Student: The target is a bacterial DUF7352 domain-containing protein: MQIWKFVLDPSVDPQAVKMPKGAEILTAREQGHNVCVWALVDPEAPTECRSFEVIGTGWEVPRRSRRYIGTAQIIDGSPLVFHVFEVM

The starting nanobody, numbered sequentially like the target, is: EVQLLESGGGEVQPGGSLRLSCAASGFTVSSSLMSWYRQAPGKQREWVSTIWRTGFTLYAESVKGRFTISRDNAKNTLYLQMSSLRAEDTAVYYCAKLKSDVIKKPSSEEDFYYWGQGTLVTVKP

Modelled complex:
Amino acid sequence: MQIWKFVLDPSVDPQAVKMPKGAEILTAREQGHNVCVWALVDPEAPTECRSFEVIGTGWEVPRRSRRYIGTAQIIDGSPLVFHVFEVM
Amino acid sequence: EVQLLESGGGEVQPGGSLRLSCAASGFTVSSSLMSWYRQAPGKQREWVSTIWRTGFTLYAESVKGRFTISRDNAKNTLYLQMSSLRAEDTAVYYCAKLKSDVIKKPSSEEDFYYWGQGTLVTVKP
Repeated sequence: MQIWKFVLDPSVDPQAVKMPKGAEILTAREQGHNVCVWALVDPEAPTECRSFEVIGTGWEVPRRSRRYIGTAQIIDGSPLVFHVFEVM
Repeated sequence: EVQLLESGGGEVQPGGSLRLSCAASGFTVSSSLMSWYRQAPGKQREWVSTIWRTGFTLYAESVKGRFTISRDNAKNTLYLQMSSLRAEDTAVYYCAKLKSDVIKKPSSEEDFYYWGQGTLVTVKP
């Protein structure tokens, strides 16, 4: 088992992220000026797609099943806050 | 063989404008997270702007409203349009491409990106 980092895009639509099957999502935060999620993975497991949303404060949020992962604050620029969810 | 070649720097009067270009090869700019950074004499490299694969853009507060990041997919080129330039904008400007959206090993921040060689912008006092 290893911990891998995945860089996400701010987006109004869910984004597919390839991960080893059975990955355990740990947290999401900023690192530098990037929105990141970390997961505990089995590097030898086959890949699957997981679906994430990266939603800015004040954006319209569609109704759907989602699980909150974490919040990223990019403080070097205008205070921009993104909330990361996994779509269930 | 990722290559990034910045151009468009030079001397400019306060209040002036410049457009920086970053010609890319070995990858497609629209499929990558692309950023501009700058380094003033005696200072650490500082983030200026990012354009994400989705086209979303962010700017450092110090340049917001004055600088615009963009890309031209036909020319495979990243741009930074700078206007209302000030003495504090004097720096070497760097184009940066995120190496990978998956990181499997410890790495320093500099190792996250491929970097160009930089182009000097001087705003006269």

Tutor: Every structure and effect on binding here is computed rather than measured.

Student: Is T54L/K104I likely to reinforce the interaction?

Tutor: No, it is predicted to undermine it badly. Binder Thr54 in CDR2 rests against target Asp9 and hydrogen-bonds to the Pro10 backbone, while Lys104 in CDR3 lies against target Trp4. Leucine lacks threonine's hydroxyl, but the variant cannot be placed reliably, and neither mutation can be singled out.

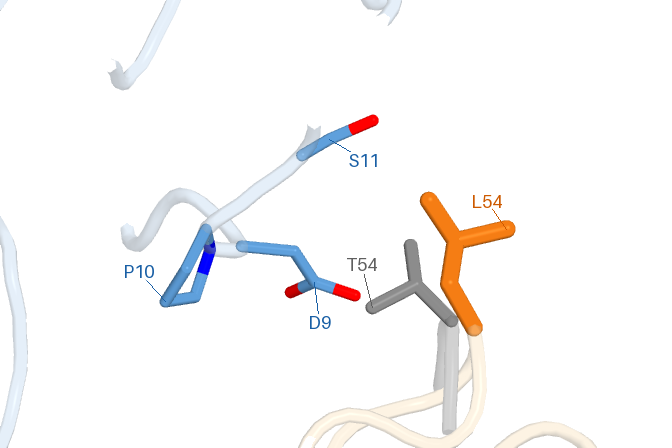
T54L overlaid on the earlier pose, with the old side chain gray, the new one orange, and target Asp9, Pro10 and Ser11 blue. Dashes in these pictures mark polar contacts in a single prediction; the description keeps to bonds found in a majority of the models.

Student: Is the effect of T54N/Y59W on affinity positive, negative or null?

Tutor: Positive, as modelled, so this becomes the baseline. Binder Asn54 keeps threonine's contacts. Binder Tyr59 only grazes the target, whereas Trp59 hydrogen-bonds with target Ser78, including backbone to backbone. That may outweigh binder Arg53's lost backbone bond to target Asp9, though neither mutation is tested alone.

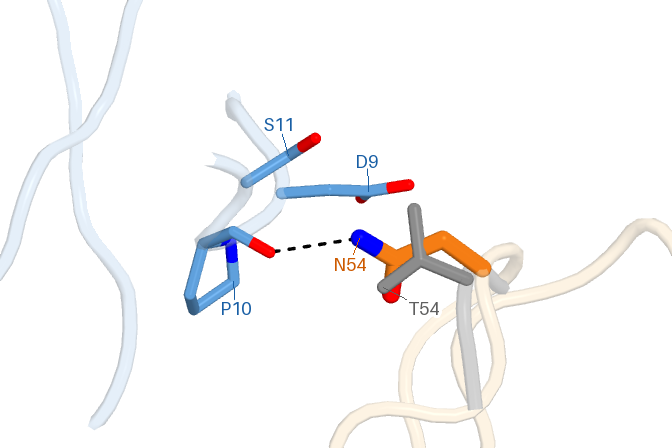
T54N beside target Asp9, Pro10 and Ser11.

Student: If built, would F56D/D101G beat the baseline?

Tutor: Probably not; it is expected to fall far short. Binder Phe56 nestles against target Pro10, Trp59 and Phe82, and binder Asp101 pairs backbones with target Val7. No dependable complex emerges. Plausibly a charge suits that hydrophobic patch poorly, while glycine loosens CDR3.

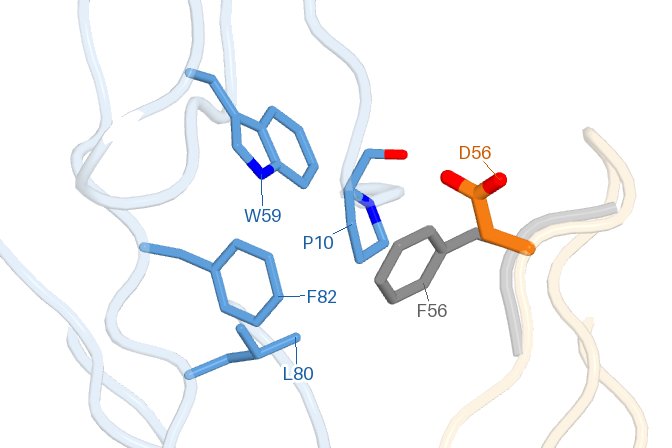
F56D overlaid on the earlier pose, near target Pro10, Trp59, Leu80 and Phe82.

Student: How would a binder carrying L33G/Y113A fare?

Tutor: Far worse, the prediction says, with no trustworthy placement. Binder Leu33 in CDR1 only brushes target Val7 and Asn34, while binder Tyr113 hydrogen-bonds to that asparagine. Alanine's side chain cannot do so, but either mutation could be responsible.

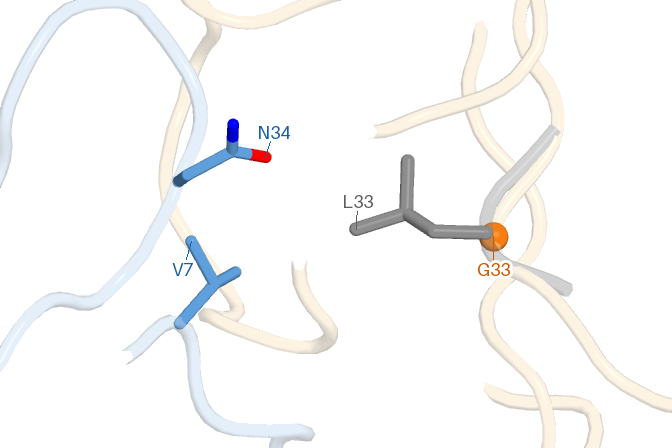
L33G overlaid on the earlier pose, near target Val7 and Asn34.

Student: Which word fits binding with K104F: stronger or weaker?

Tutor: Much weaker, as computed. Phenylalanine lies against target Trp4 as lysine does, and binder Val102 gains contact there too. The contacts don't explain the loss.

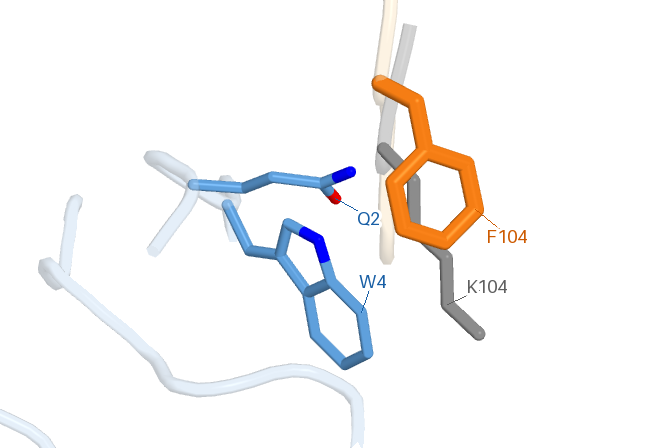
K104F beside target Gln2 and Trp4.

Student: Is L33G alone likely to strengthen the interaction?

Tutor: No, it is predicted to weaken it greatly. The light touch on target Val7 and Asn34 disappears, and binder Asn54 no longer rests against target Asp9. Leucine may support the neighboring loops in a way flexible glycine cannot.

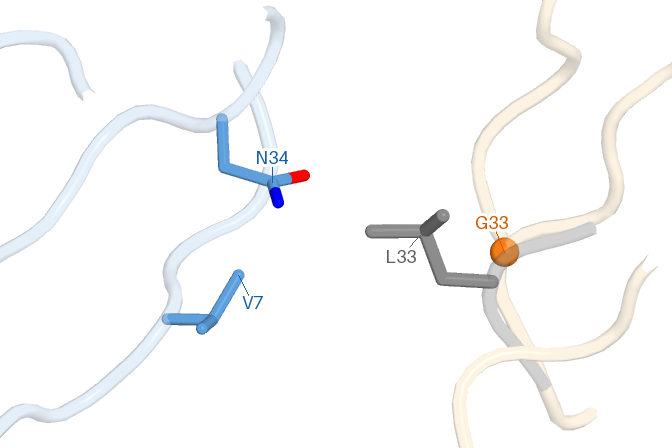
L33G near target Val7 and Asn34.

Student: Is W59H/D101E positive, negative or neutral for affinity?

Tutor: Strongly negative in the prediction. Binder His59 loses the bonds to target Ser78 and merely skims Asp76. Binder Glu101 keeps its charge but loses the backbone bond to target Val7. Losing anchors in both CDR2 and CDR3 may explain the drop.

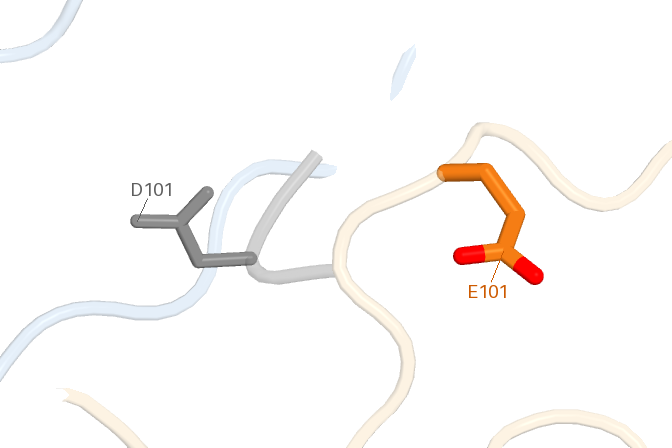
D101E with the old binder overlaid on the new pose and no target residue close enough to draw.

Student: Would K104A outperform the baseline?

Tutor: Probably not; its modelled binding falls short. Alanine still meets target Trp4, and binder Val102 joins it. Since phenylalanine also keeps this contact yet loses, lysine's charge or flexibility may matter.

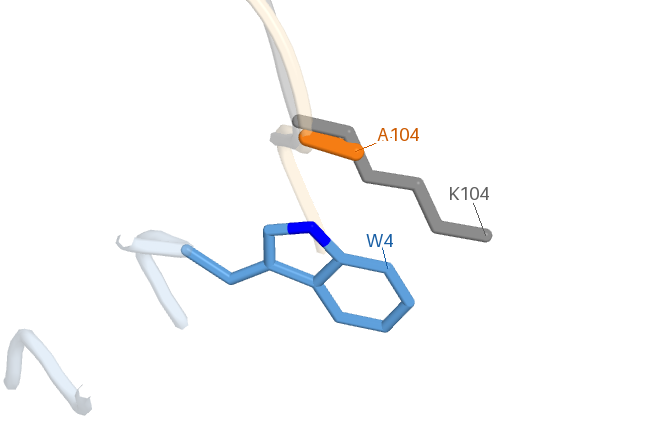
K104A beside target Trp4.

Student: How would the binder do with W52V/D101W?

Tutor: It is expected to do worse. Binder Trp52 covers target Asp9 and Pro10, while valine reaches only Pro10. Binder Trp101 trades the backbone bond to target Val7 for contact with Lys18. The nanobody shifts, and its Asn54 loses hold of target Asp9 and Pro10. New contacts elsewhere apparently don't compensate.

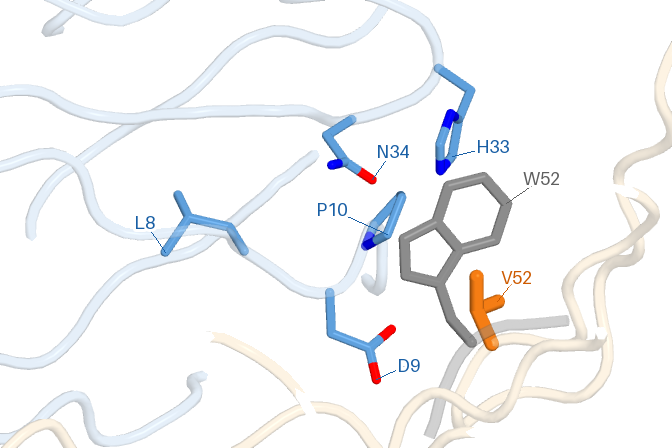
W52V among target Leu8, Asp9, Pro10, His33 and Asn34.

Student: Stronger or weaker with L33R/F56Y?

Tutor: Weaker, by prediction. Binder Arg33 gains hydrogen bonds to the target backbone at Val7 and Leu8, plus a salt bridge to Asp9. Binder Tyr56 exchanges target Trp59 for Leu80, and binder Asn54 stops packing against target Asp9. Perhaps burying polar groups costs more than the new bonds return.

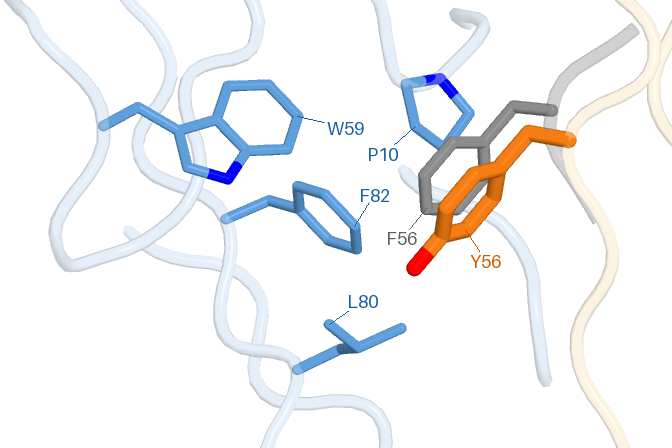
F56Y against target Pro10, Trp59, Leu80 and Phe82.

Student: Is D101P/S107T likely to reinforce the interaction?

Tutor: Yes, it is predicted to, and both mutations join the baseline. Binder Pro101 keeps the backbone bond to target Val7, while binder position 107 has no lasting contact before or after. Binder Trp52 gains target Ile74, and binder Trp47 moves from target Asp76 to Ile75; binder Glu61 loses its backbone pairing with that aspartate. Proline may stiffen CDR3 favorably, but its contribution isn't isolated.

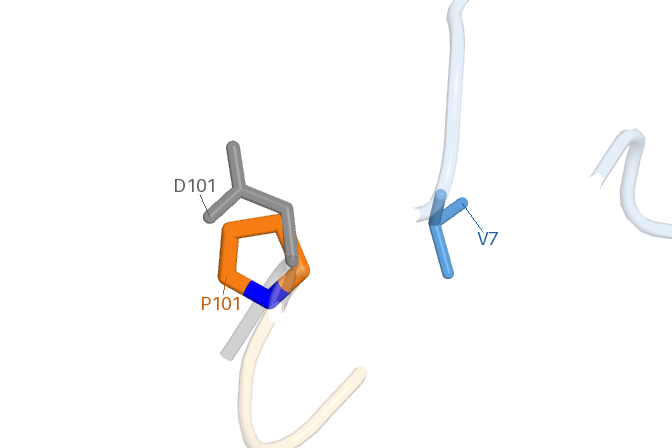
D101P beside target Val7.

Student: Is the effect of W52D/N54S positive, negative or null?

Tutor: Very negative for computed affinity, with no credible bound arrangement. In the baseline, binder Trp52 spans target Asp9, Pro10 and Ile74, and binder Asn54 hydrogen-bonds to the first two. Aspartate removes the broad ring and may repel target Asp9, while serine may not reproduce asparagine's bonds.

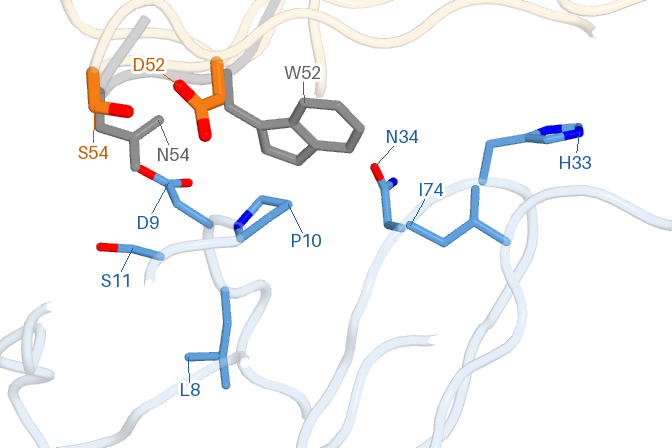
W52D/N54S overlaid on the earlier pose, near target Asp9, Pro10, His33 and Ile74.

Student: Would a P101Y variant beat the baseline?

Tutor: Probably not; it is predicted to fall far short. Binder Pro101 bonds to target Val7 through its backbone, and with tyrosine the placement becomes uncertain. Backbone shape seems to matter more here than added side-chain surface.

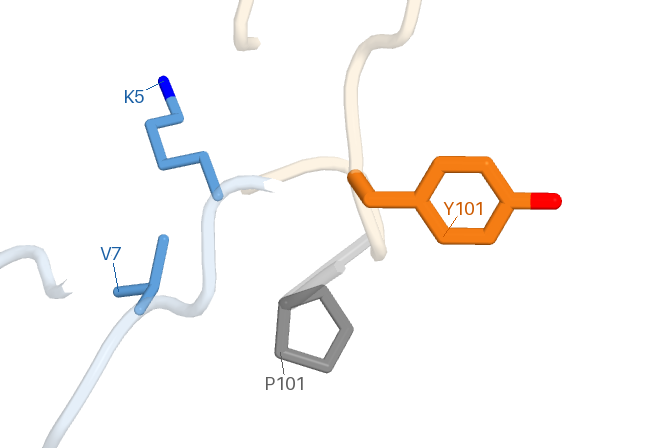
P101Y overlaid on the earlier pose, near target Lys5 and Val7.

Student: How would F56P/L58I compare?

Tutor: Far worse, as modelled. Binder Pro56 gives up the patch of target Pro10, Trp59 and Phe82. Binder Ile58 keeps target Ile74 but exchanges Ile75 and Phe82 for His33 and Ser78. Lost hydrophobic coverage is a likely cause, and proline may also distort CDR2.

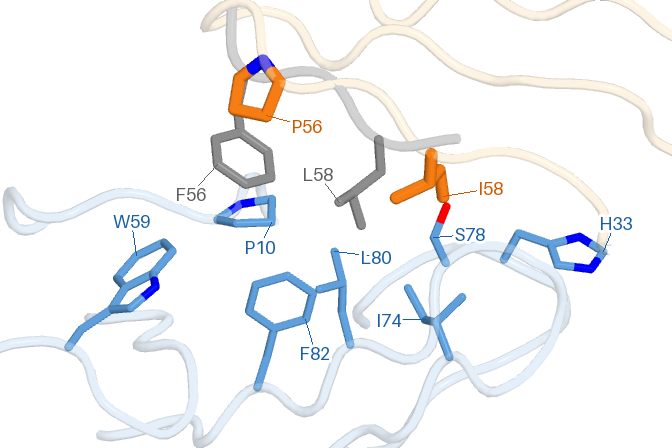
F56P/L58I among target Pro10, His33, Trp59, Ile74, Ser78 and Phe82.

Student: Is binding stronger or weaker with W52S?

Tutor: Much weaker, by prediction. Serine keeps contact with target Asp9 but loses Pro10 and Ile74. This single mutation suggests that the large ring is needed to bridge those two target loops.

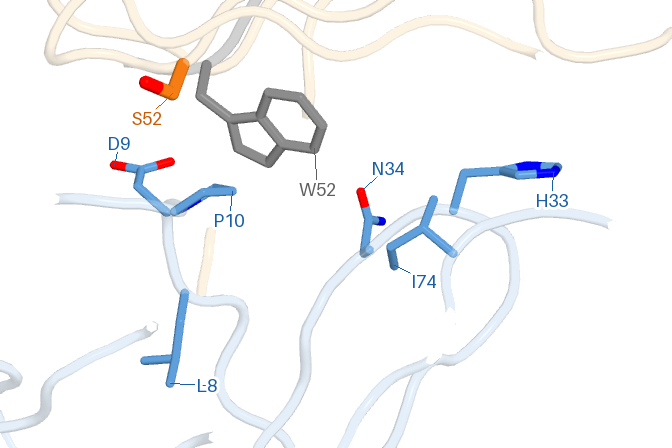
W52S near target Asp9, Pro10, His33 and Ile74.

Student: Might F56L/I103E reinforce the interaction?

Tutor: No, it is expected to undermine it. Binder Leu56 retains target Trp59 and Phe82 but loses Pro10. Binder Ile103 lies against target Lys5 and pairs backbones with it, whereas glutamate only grazes target Trp4. The nanobody also shifts, pulling its Trp52 off target Asp9 and Ile74. Either mutation could contribute.

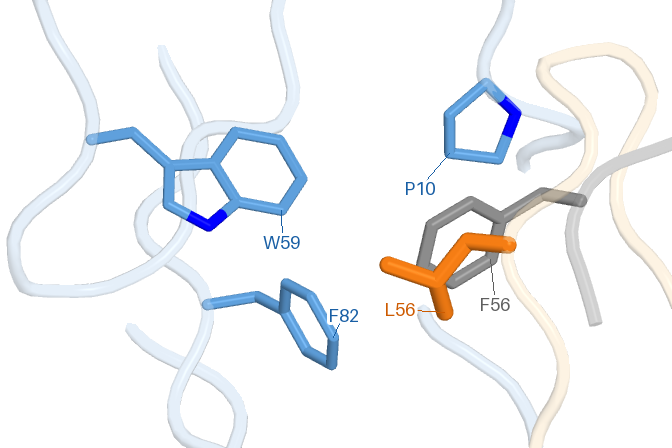
F56L beside target Pro10, Trp59 and Phe82.

Student: Positive, negative or null for E109P?

Tutor: Sharply negative for predicted affinity. Binder Glu109 scarcely meets target Gly32, and proline has no stable contact. Yet the nanobody moves, its Trp47 losing target Ile75 and its Trp52 losing target Ile74. Proline may force an unsuitable CDR3 shape here.

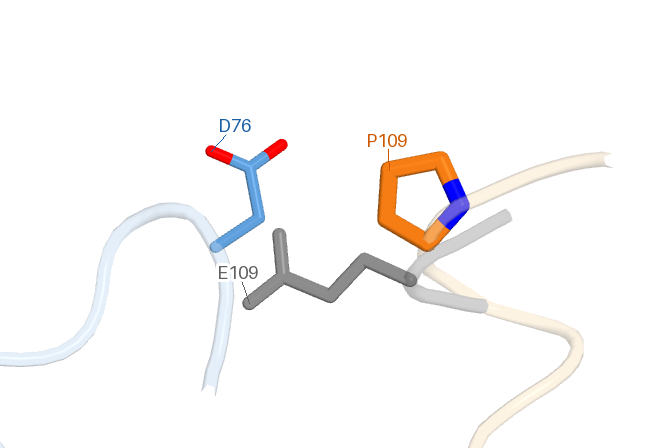
E109P near target Asp76, with the old binder overlaid on the new pose.

Student: Would W59Y bind better than the baseline?

Tutor: Probably not; the reversion is computed to fall short. In this baseline binder Trp59 only brushes target Ile75, and tyrosine brushes Asp76 and Gly77 instead. Binder Trp47 and Glu61 return to target Asp76, while binder Trp47 and Trp52 lose their isoleucine contacts. Tryptophan may therefore help indirectly, by influencing how that target loop sits.

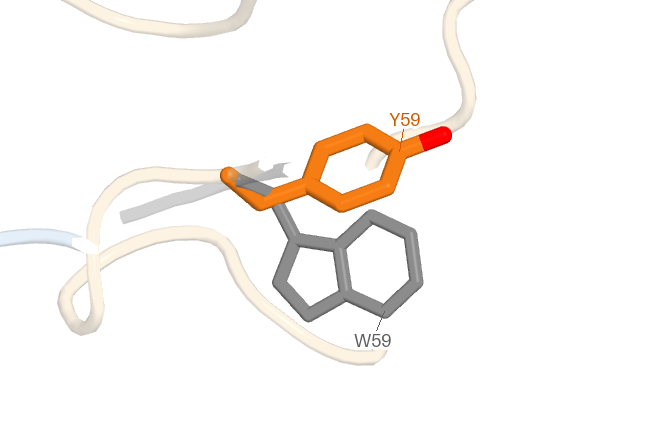
W59Y, with no target residue close enough to draw.

Student: Were the binder to carry F112E, how would it fare?

Tutor: Better, the prediction says, so it is kept. Binder Phe112 hardly reaches target Lys5, whereas glutamate forms a salt bridge with it. A complementary charge probably serves better there than an underused aromatic ring.

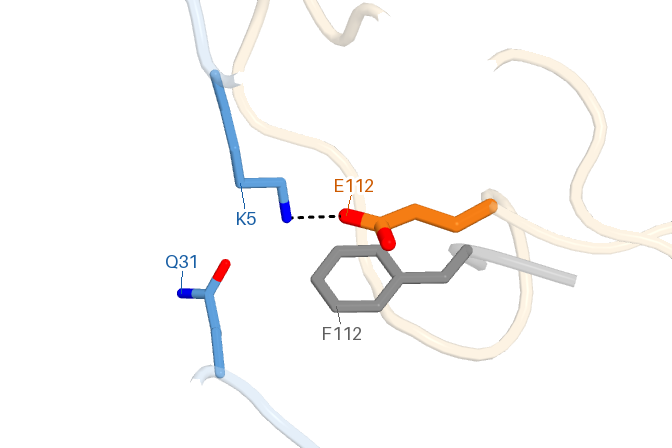
F112E beside target Lys5 and Gln31.

Student: Which design is best overall?

Tutor: The one carrying T54N/Y59W/D101P/S107T/F112E, predicted to bind far better than the start, with a confidently modelled interface: EVQLLESGGGEVQPGGSLRLSCAASGFTVSSSLMSWYRQAPGKQREWVSTIWRNGFTLWAESVKGRFTISRDNAKNTLYLQMSSLRAEDTAVYYCAKLKSPVIKKPTSEEDEYYWGQGTLVTVKP

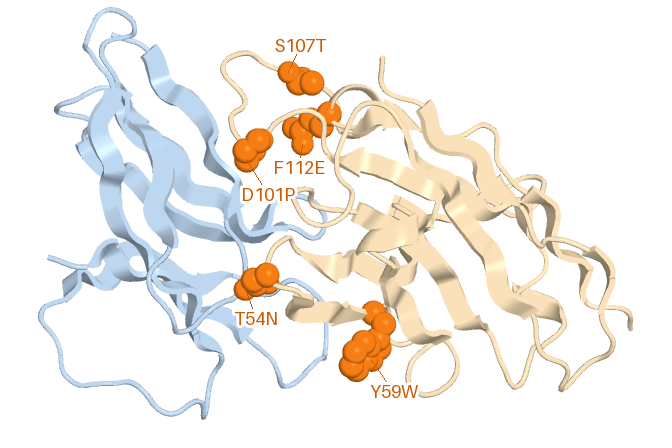
The final complex, with the target pale blue, the binder pale orange and side chains that differ from the start as orange spheres.

Student: So what does this target want from a binder?

Tutor: The predictions favor large hydrophobic side chains in and near CDR2. Binder Trp47, Trp52, Phe56 and Leu58 together cover target Pro10, Trp59, Ile74, Ile75 and Phe82. Beside them, binder Arg53 forms a salt bridge with target Asp9, and the small polar Asn54 bonds to the target's Pro10 backbone. Tryptophan is preferred at binder position 59.

In CDR3, they favor backbone pairing with a target strand: binder Pro101 with target Val7, and binder Ile103 with target Lys5. Binder Leu98, Val102 and Lys104 lie against target Val7, Phe6 and Trp4 respectively. Binder Glu112 offers target Lys5 a negative charge, and binder Tyr113 hydrogen-bonds to target Asn34.

They disfavor shrinking binder Trp52, replacing Lys104, or placing glycine at 33, tyrosine at 101 or proline at 109. Every variant that replaces binder Phe56 also loses, though always alongside another mutation. Even a residue with little target contact can be costly to change.